Designing a minibinder for a clostridial uracil-DNA glycosylase-like protein

The starting design has 69 residues and lays two helices against a helix and neighbouring loops of its target, a uracil-DNA glycosylase-like domain-containing protein from Clostridia. All structures and effects on binding here are computed by structure prediction, not measured.

Target: MINEIMNCNKCNMCNNQRPLLDKVEKCDVMWVGLSAKQVDNVLDEVPLSVATKSGKLINEMESEVQGCKFYKTNVVKCLPLNNNGKLRYPTKKEMDLCIVNLKKEIELLKPKIIILLGNNVIQSVEKSMKVTFDKFNDYEYKLYKYGEFSFLPIHHPSYISVYKRKSKEIYIDSVKELIMLSL

Starting design: QPLITSDQYKAQMRQIRQAMLAAMQIPDQELRQARIEALSAQMRKLVRRYLESLKERERRRRRRRRRRQ

The predicted pose of the binder on its target:
Amino acid sequence: MINEIMNCNKCNMCNNQRPLLDKVEKCDVMWVGLSAKQVDNVLDEVPLSVATKSGKLINEMESEVQGCKFYKTNVVKCLPLNNNGKLRYPTKKEMDLCIVNLKKEIELLKPKIIILLGNNVIQSVEKSMKVTFDKFNDYEYKLYKYGEFSFLPIHHPSYISVYKRKSKEIYIDSVKELIMLSL
Amino acid sequence: QPLITSDQYKAQMRQIRQAMLAAMQIPDQELRQARIEALSAQMRKLVRRYLESLKERERRRRRRRRRRQ
Repeated sequence: MINEIMNCNKCNMCNNQRPLLDKVEKCDVMWVGLSAKQVDNVLDEVPLSVATKSGKLINEMESEVQGCKFYKTNVVKCLPLNNNGKLRYPTKKEMDLCIVNLKKEIELLKPKIIILLGNNVIQSVEKSMKVTFDKFNDYEYKLYKYGEFSFLPIHHPSYISVYKRKSKEIYIDSVKELIMLSL
Repeated sequence: QPLITSDQYKAQMRQIRQAMLAAMQIPDQELRQARIEALSAQMRKLVRRYLESLKERERRRRRRRRRRQ
């Protein structure tokens, strides 16, 4: 199952960079970003690493939750580049093609909670899973039960770090609360 | 009414979080879930109150600036 993801050729983005995956282990919490960043070696690097502002904030939200196993991934696991070789947002079609790999990760790793990072990820999951999430009301996030797990749609960490620094503690505490509630 | 400060928020949140961590160790599932839900509700109320404090401080700052102009 994971070898199918690692060897995925469903779109041309695999020519830019092979799929970027975290260490494959069963998890309690799965973090889902939009698309992979460029790395030197996909075998040595992980999605949403602490080297990034988003990864640092995620690491802070993971603190104090002892015994909890975390897994990090993206909807788009390969690297979306424009014609100039610069990072771009993936297209809706690219997200639709790659989200089948996210479904394989969910089935294999059996998270209790799946945290969706930002509107593009949220909309992709809404379309693929036939679910509807409410629009954000400040930092009052909601858990959405889906079979054996819950979705947790939240603002993207980089949006908070760049544009909402005064609300950072509220954001972290609100997400931590729902992680603890779901375990 | 009174706005809460960042330090007051942090102190109150720390107390609720410590109670939450302790509640996660309750062996009985029904009692554990009920306690965690009650503490989650307390955390949400504190978050709302602090967010309103931040918004109200910003509104007061904007009013003072407009009066000086």

The binder's first helix runs from target Glu169 past Asp173 to Met180. Its second runs back from target Leu181 past Glu177 to Ile170 and the loop of Asp138, Tyr139 and Glu140. Each mutant is made from the template, the best design so far. Edited positions are the binder's, and residues numbered above 100 are the target's.

1. Binder Met20 and Met24 rest on target Met180, while Asp7 has no steady contact. Do Asp7 to Ala, Met20 to Leu and Met24 to Lys make the binder stickier? Result: No, it is predicted to be less sticky. Leu20 still meets Met180 and Ala7 stays free, but Lys24 only grazes Met180. A charged side chain probably covers this greasy patch poorly.

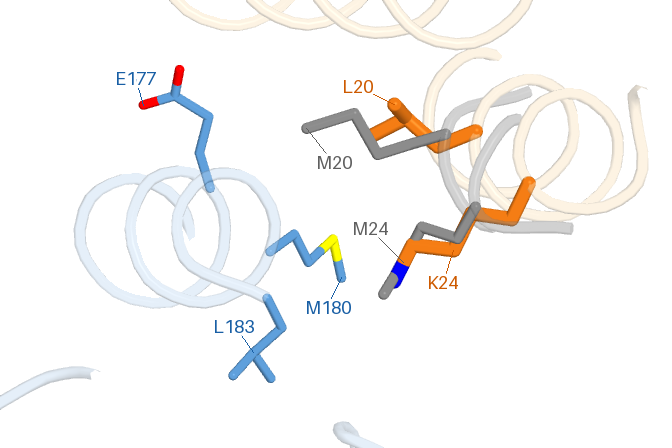
Met24 to Lys and Met20 to Leu beside target Glu177, Met180 and Leu183, with old side chains gray, new ones orange and target residues blue. In every panel, a dashed line is a polar contact in that particular model; some don't hold up in repeat predictions, and the text doesn't count them.

2. Binder Glu37 brushes target Leu181, and Arg44 and Arg48 form salt bridges with Glu177 and Glu140, respectively. Are Glu37 to Gln, Arg44 to Glu and Arg48 to Ser an improvement? Result: No, predicted binding regresses sharply. The mutant cannot be placed on the target with confidence. Removing positive charges and adding a negative one opposite these glutamates plausibly turns attraction into repulsion.

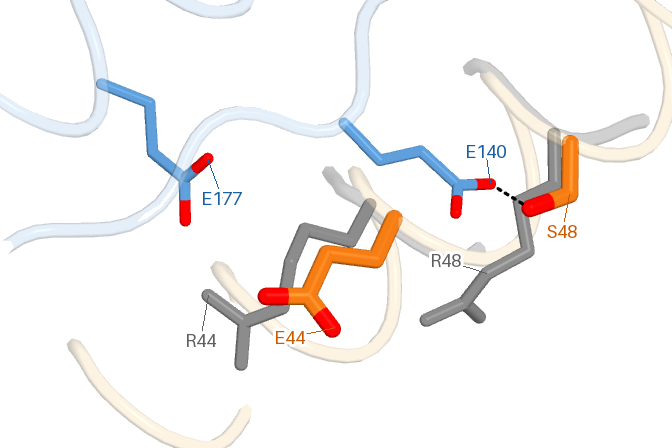
Arg44 to Glu and Arg48 to Ser, with target Glu140 and Glu177.

3. Binder Met24 lies on target Met180, Ile36 lies on Leu181, and Ser40 hydrogen-bonds to Glu177. Do Met24 to Leu, Ile36 to Leu and Ser40 to Ala improve the fit? Result: No, computed binding is about unchanged. Leu24 keeps its contact, Leu36 loosens, and Ala40 rests against Glu177 without a hydrogen bond, suggesting that this bond is dispensable.

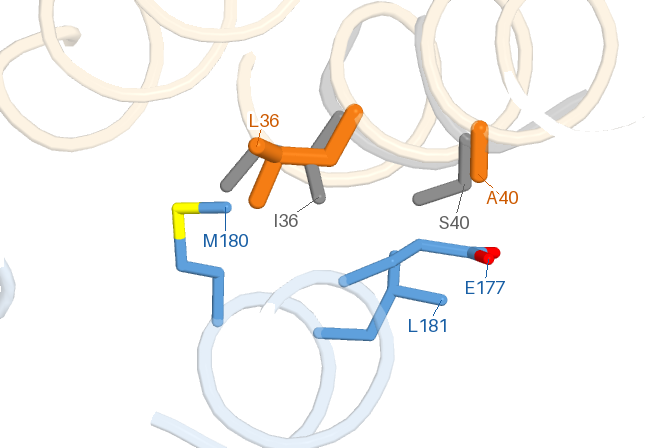
Ser40 to Ala and Ile36 to Leu, with target Glu177, Met180 and Leu181.

4. Binder Ser6 skims target Glu169, Lys10 pairs with it, and Arg17 pairs with Asp173 close to the like charge of Lys176. How does the mutant with Ser6 to Arg, Lys10 to Arg and Arg17 to Ser compare in affinity? Result: It is predicted to outperform the template, and replaces it. Arg6 and Arg10 form salt bridges with Glu169, and Ser17 hydrogen-bonds to Lys176. Added attraction and relieved repulsion may both contribute.

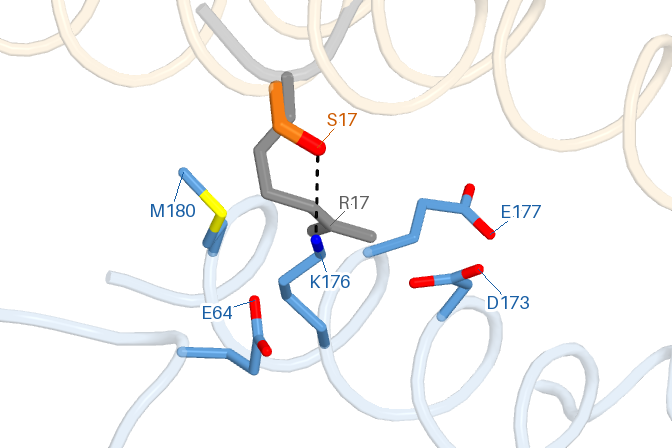
Arg17 to Ser, with target Asp173, Lys176, Glu177 and Met180.

5. Binder Leu21 touches target Met180, while Ser40 and Arg44 engage Glu177. How do Leu21 to Arg, Ser40 to Leu and Arg44 to Asn stack up against the template? Result: Ahead in predicted binding, so this mutant becomes the template. Arg21 takes over the salt bridge to Glu177 while still touching Met180, and Asn44 meets Glu140. Leu40 settles on Leu181, joined by Met20, and Ser17 switches to Glu177. Fuller nonpolar cover of Leu181 may help, though no edit is tested alone.

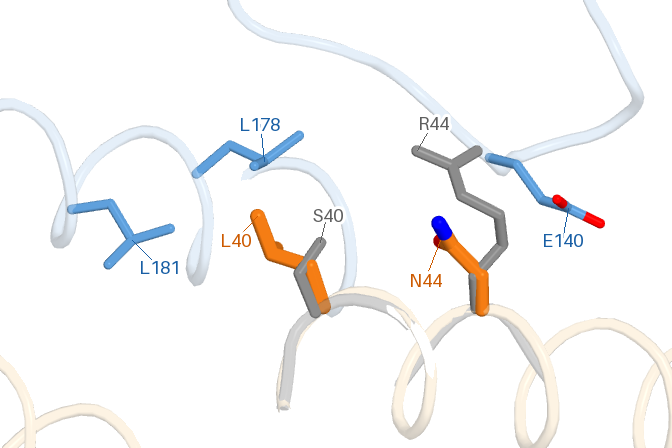
Ser40 to Leu and Arg44 to Asn, with target Glu140, Leu178 and Leu181 and the old binder laid onto the new pose.

6. Binder Met20 contacts target Leu181, Met43 contacts Glu177, and Leu51 nestles among Asp138, Tyr139 and Ile170. Do Met20 to Ile, Met43 to Tyr and Leu51 to Val make the binder stickier? Result: No, it is modelled as far less sticky. Tyr43 gains hydrogen bonding to Ser174, but Ile20 leaves Leu181 for Glu177, and the shorter Val51 misses Ile170. The lost nonpolar packing probably outweighs the polar gain.

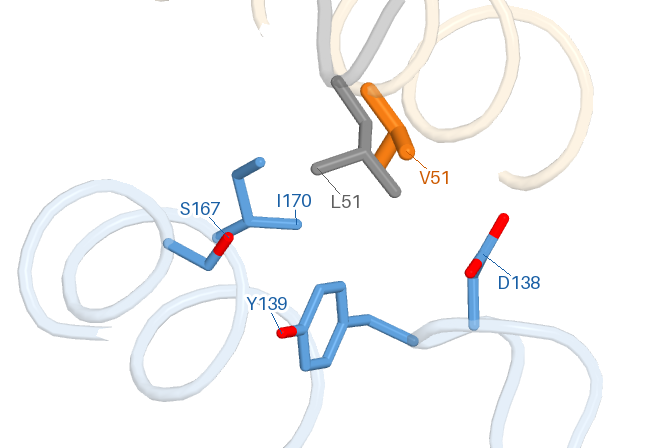
Leu51 to Val, with target Asp138, Tyr139, Ser167 and Ile170.

7. Binder Met20 sits on target Leu181 and Leu54 on Ser167, while Arg66 has no steady partner. Are Met20 to Leu, Leu54 to Ile and Arg66 to Gly an improvement? Result: No, predicted binding is neither better nor worse. Leu20 moves to Glu177, Ile54 moves to Lys166, and Gly66 stays free. These conservative swaps seem to trade one contact for a comparable one.

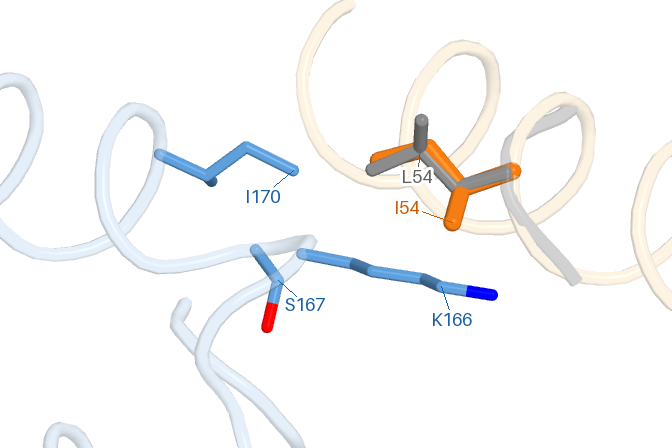
Leu54 to Ile, with target Lys166, Ser167 and Ile170.

8. Binder Arg6 pairs with target Glu169, Val47 fits against Tyr139 and Ile170, and Leu54 touches Ser167. Do Arg6 to Trp, Val47 to Leu and Leu54 to Val improve the fit? Result: No, computed binding worsens greatly. Trp6 spreads over Lys166, Glu169 and Ile170, and Val54 loses contact. Leu47 keeps its partners, but Leu51 loses Tyr139 and Tyr9 loses its hydrogen bond to Asp173. The larger side chains may displace their neighbours.

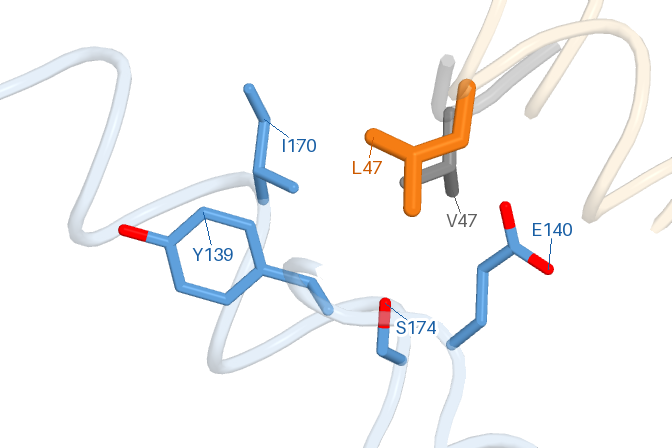
Val47 to Leu, with target Tyr139, Glu140, Ile170 and Ser174.

9. Binder Leu51 lies between the target's loop and Ile170, Leu54 touches Ser167, and Arg61 sits near the like charge of Lys166. How does the mutant with Leu51 to Trp, Leu54 to Val and Arg61 to Leu compare in affinity? Result: It is predicted to match the template closely. Trp51 keeps the old partners and adds Ser167, perhaps compensating for Val54, which only brushes Lys166. Leu61 makes no steady contact.

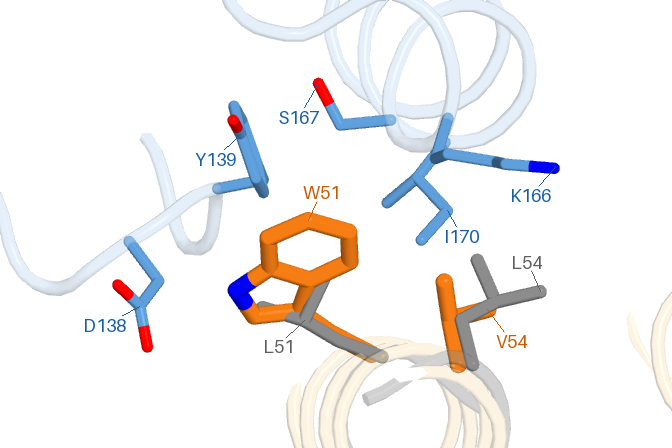
Leu51 to Trp and Leu54 to Val, with target Asp138, Tyr139, Lys166, Ser167 and Ile170.

10. Binder Arg21 engages target Glu177 and Met180, Leu51 contacts the loop and Ile170, and Glu58 pairs with Lys166. How do Arg21 to Gln, Leu51 to Phe and Glu58 to Leu stack up? Result: Far behind in predicted binding. The pose shifts, Gln21 loses contact, and Leu58 barely reaches Lys166. Phe51 keeps its partners and tryptophan was tolerated there, so the lost charge pairing is a likelier cause than ring size.

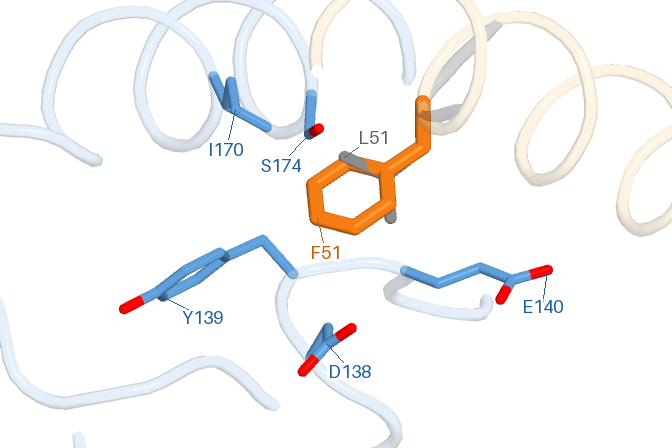
Leu51 to Phe, with target Asp138, Tyr139, Glu140 and Ile170 and the old binder laid onto the new pose.

11. Binder Leu40 covers target Leu181, Met43 lies along Glu177, and Leu51 meets the loop and Ile170. Do Leu40 to Pro, Met43 to Leu and Leu51 to Gln make the binder stickier? Result: No, it is expected to be much less sticky. All three keep their partners, Leu43 adds Leu178, and Gln51 hydrogen-bonds to the Tyr139 backbone. However, Arg21 disengages and Met24 leaves Leu181. Proline may distort the helix, and glutamine may suit a nonpolar site poorly.

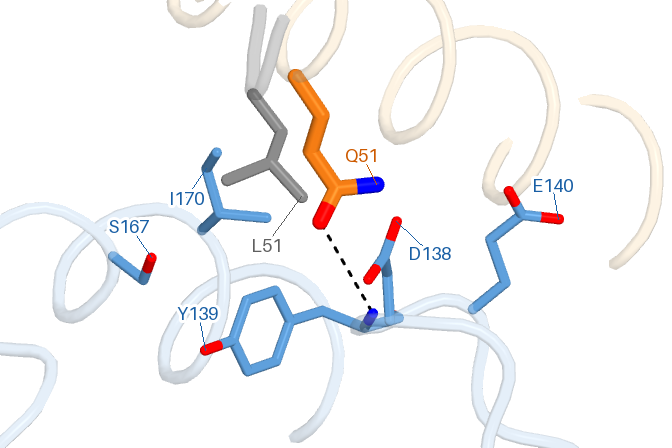
Leu51 to Gln, with target Asp138, Tyr139, Glu140 and Ile170.

12. Binder Met20 and Leu40 share target Leu181, and Val47 contacts Tyr139 and Ile170. Are Met20 to Ile, Leu40 to Lys and Val47 to Pro an improvement? Result: No, the prediction is a large regression. Ile20 turns to Glu177, Lys40 brings a charge to Leu181, and Pro47 loses Tyr139, only skimming Ile170 and Ser174. A mid-helix proline probably harms both backbone and packing.

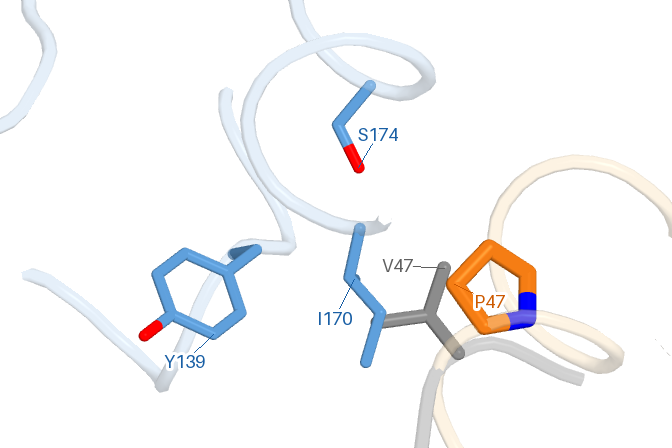
Val47 to Pro, with target Tyr139, Ile170 and Ser174.

13. Binder Met20 touches target Leu181, while Tyr50 and Leu51 flank Ile170. Do Met20 to Leu, Tyr50 to Arg and Leu51 to Arg improve the fit? Result: No, modelled binding worsens greatly. Leu20 still reaches Leu181 and Arg50 still meets Ile170, but Arg51 leaves Ile170 and pairs with Asp138. A salt bridge appears a poor substitute for nonpolar cover here.

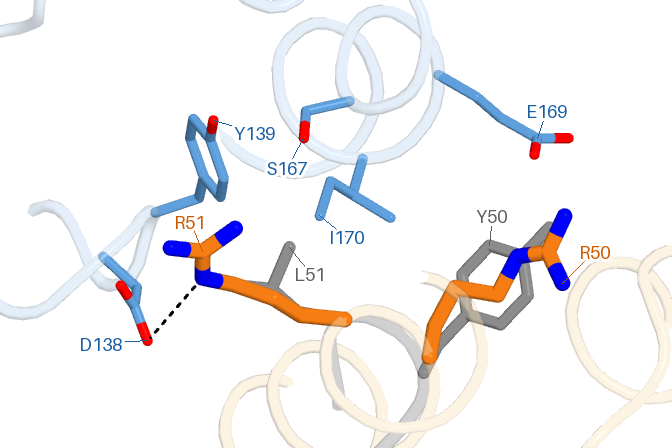
Leu51 to Arg and Tyr50 to Arg, with target Asp138, Tyr139, Glu169 and Ile170.

14. Binder Arg6 pairs with target Glu169, Arg21 engages Glu177 and Met180, and Lys55 grazes Asp138. How does the mutant with Arg6 to Lys, Arg21 to Lys and Lys55 to His compare in affinity? Result: It is predicted to be about equal. Lys6 only brushes Glu169, and Lys21 and His55 have no steady partners. The contacts do not explain the tie, though the lysines may preserve some longer-range attraction.

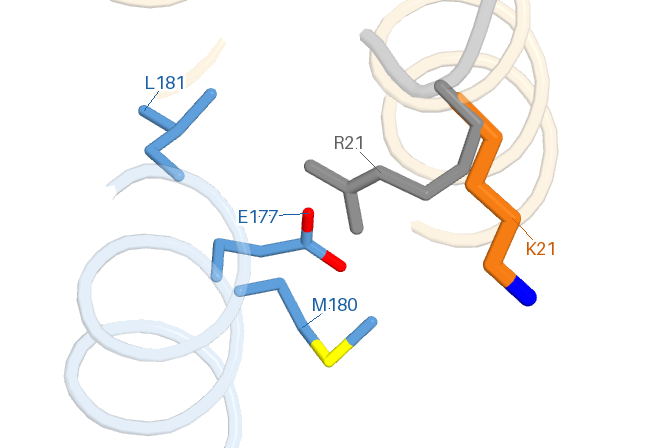
Arg21 to Lys, with target Glu177, Met180 and Leu181.

15. Binder Leu40 rests on target Leu181, Val47 on Tyr139 and Ile170, and Leu54 on Ser167. How do Leu40 to Trp, Val47 to Gln and Leu54 to Asp stack up? Result: Behind in computed binding. Trp40 adds Leu178, and Asp54 only grazes Lys166. Gln47 keeps Ile170 and hydrogen-bonds to Ser174 but gives up Tyr139, which may be a poor exchange.

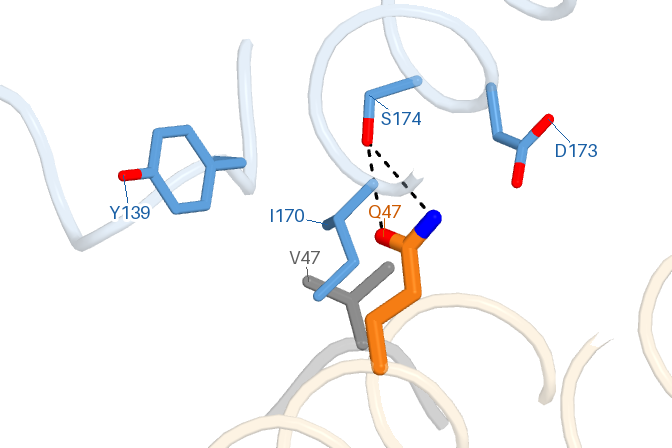
Val47 to Gln, with target Tyr139, Ile170 and Ser174.

16. Binder Arg10, Arg48 and Glu58 pair with target Glu169, Glu140 and Lys166, respectively. Do Arg10 to Lys, Arg48 to Leu and Glu58 to Met make the binder stickier? Result: No, it is predicted to be far less sticky. Lys10 keeps its salt bridge, but Leu48 merely touches Asp138 and Met58 loses contact. The missing charge pairs at 48 and 58 are the likely cause.

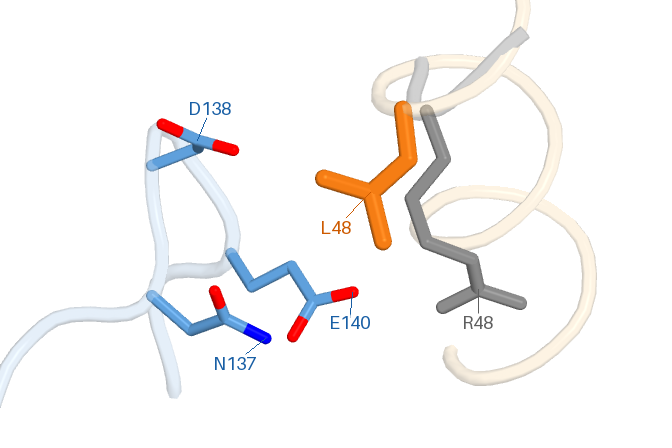
Arg48 to Leu, with target Asn137, Asp138 and Glu140.

17. Binder Tyr9 hydrogen-bonds to target Asp173, while Val47 and Leu51 cover Tyr139 and Ile170. Are Tyr9 to Phe, Val47 to Gln and Leu51 to Asp an improvement? Result: No, predicted binding falls steeply. The binder adopts a different pose, with none of the three in steady contact. Phe9 lacks the bonding hydroxyl, and Asp51 probably both repels Asp138 and spoils the nonpolar patch.

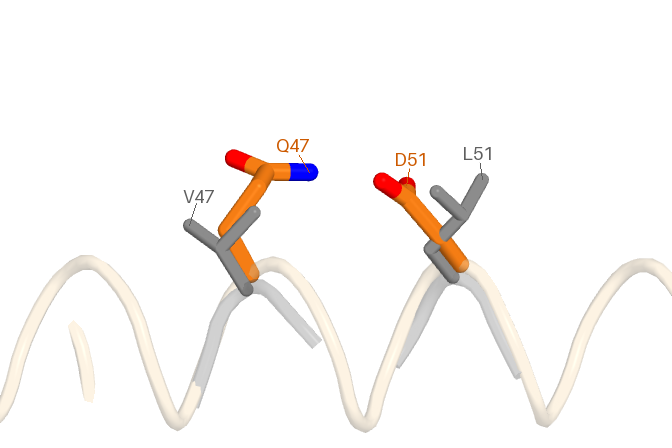
Leu51 to Asp and Val47 to Gln, with the old binder laid onto the new pose.

The best design is mutant 5, which carries Arg6, Arg10, Ser17, Arg21, Leu40 and Asn44. Its interface is modelled with confidence, and it is predicted to bind far better than the start.

Final design: QPLITRDQYRAQMRQISQAMRAAMQIPDQELRQARIEALLAQMNKLVRRYLESLKERERRRRRRRRRRQ

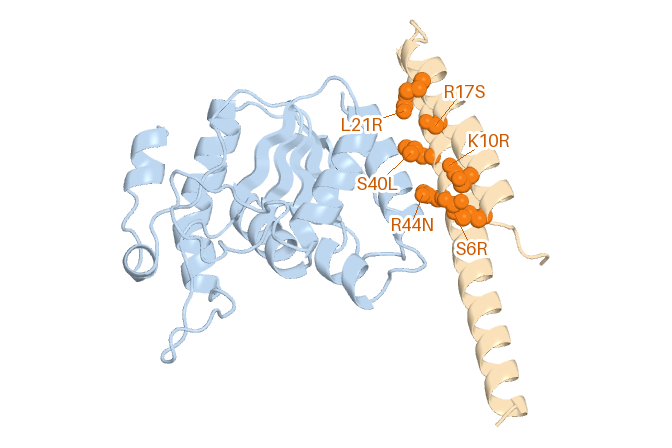
The final complex, with the target pale blue, the binder pale orange and side chains that differ from the start as orange spheres.

The predictions favor nonpolar cover on two target patches. Tyr139 and Ile170 take binder Val47, Tyr50 and Leu51, with tryptophan tolerated at 51. Met180 and Leu181 take nonpolar side chains at binder positions 20, 24, 36 and 40.

Around these patches, the predictions favor complementary polar groups: positive binder residues at 6 and 10 for target Glu169 and at 21 for Glu177, Arg48 for Glu140, Glu58 for Lys166, and Tyr9 for Asp173. Small, neutral Ser17 suits the stretch beside Lys176.

Although grouped edits leave individual blame uncertain, the predictions argue against proline within the second helix, polar or charged replacements at 47 and 51, acidic side chains facing the target's acidic residues, and removing the charges at 48 and 58.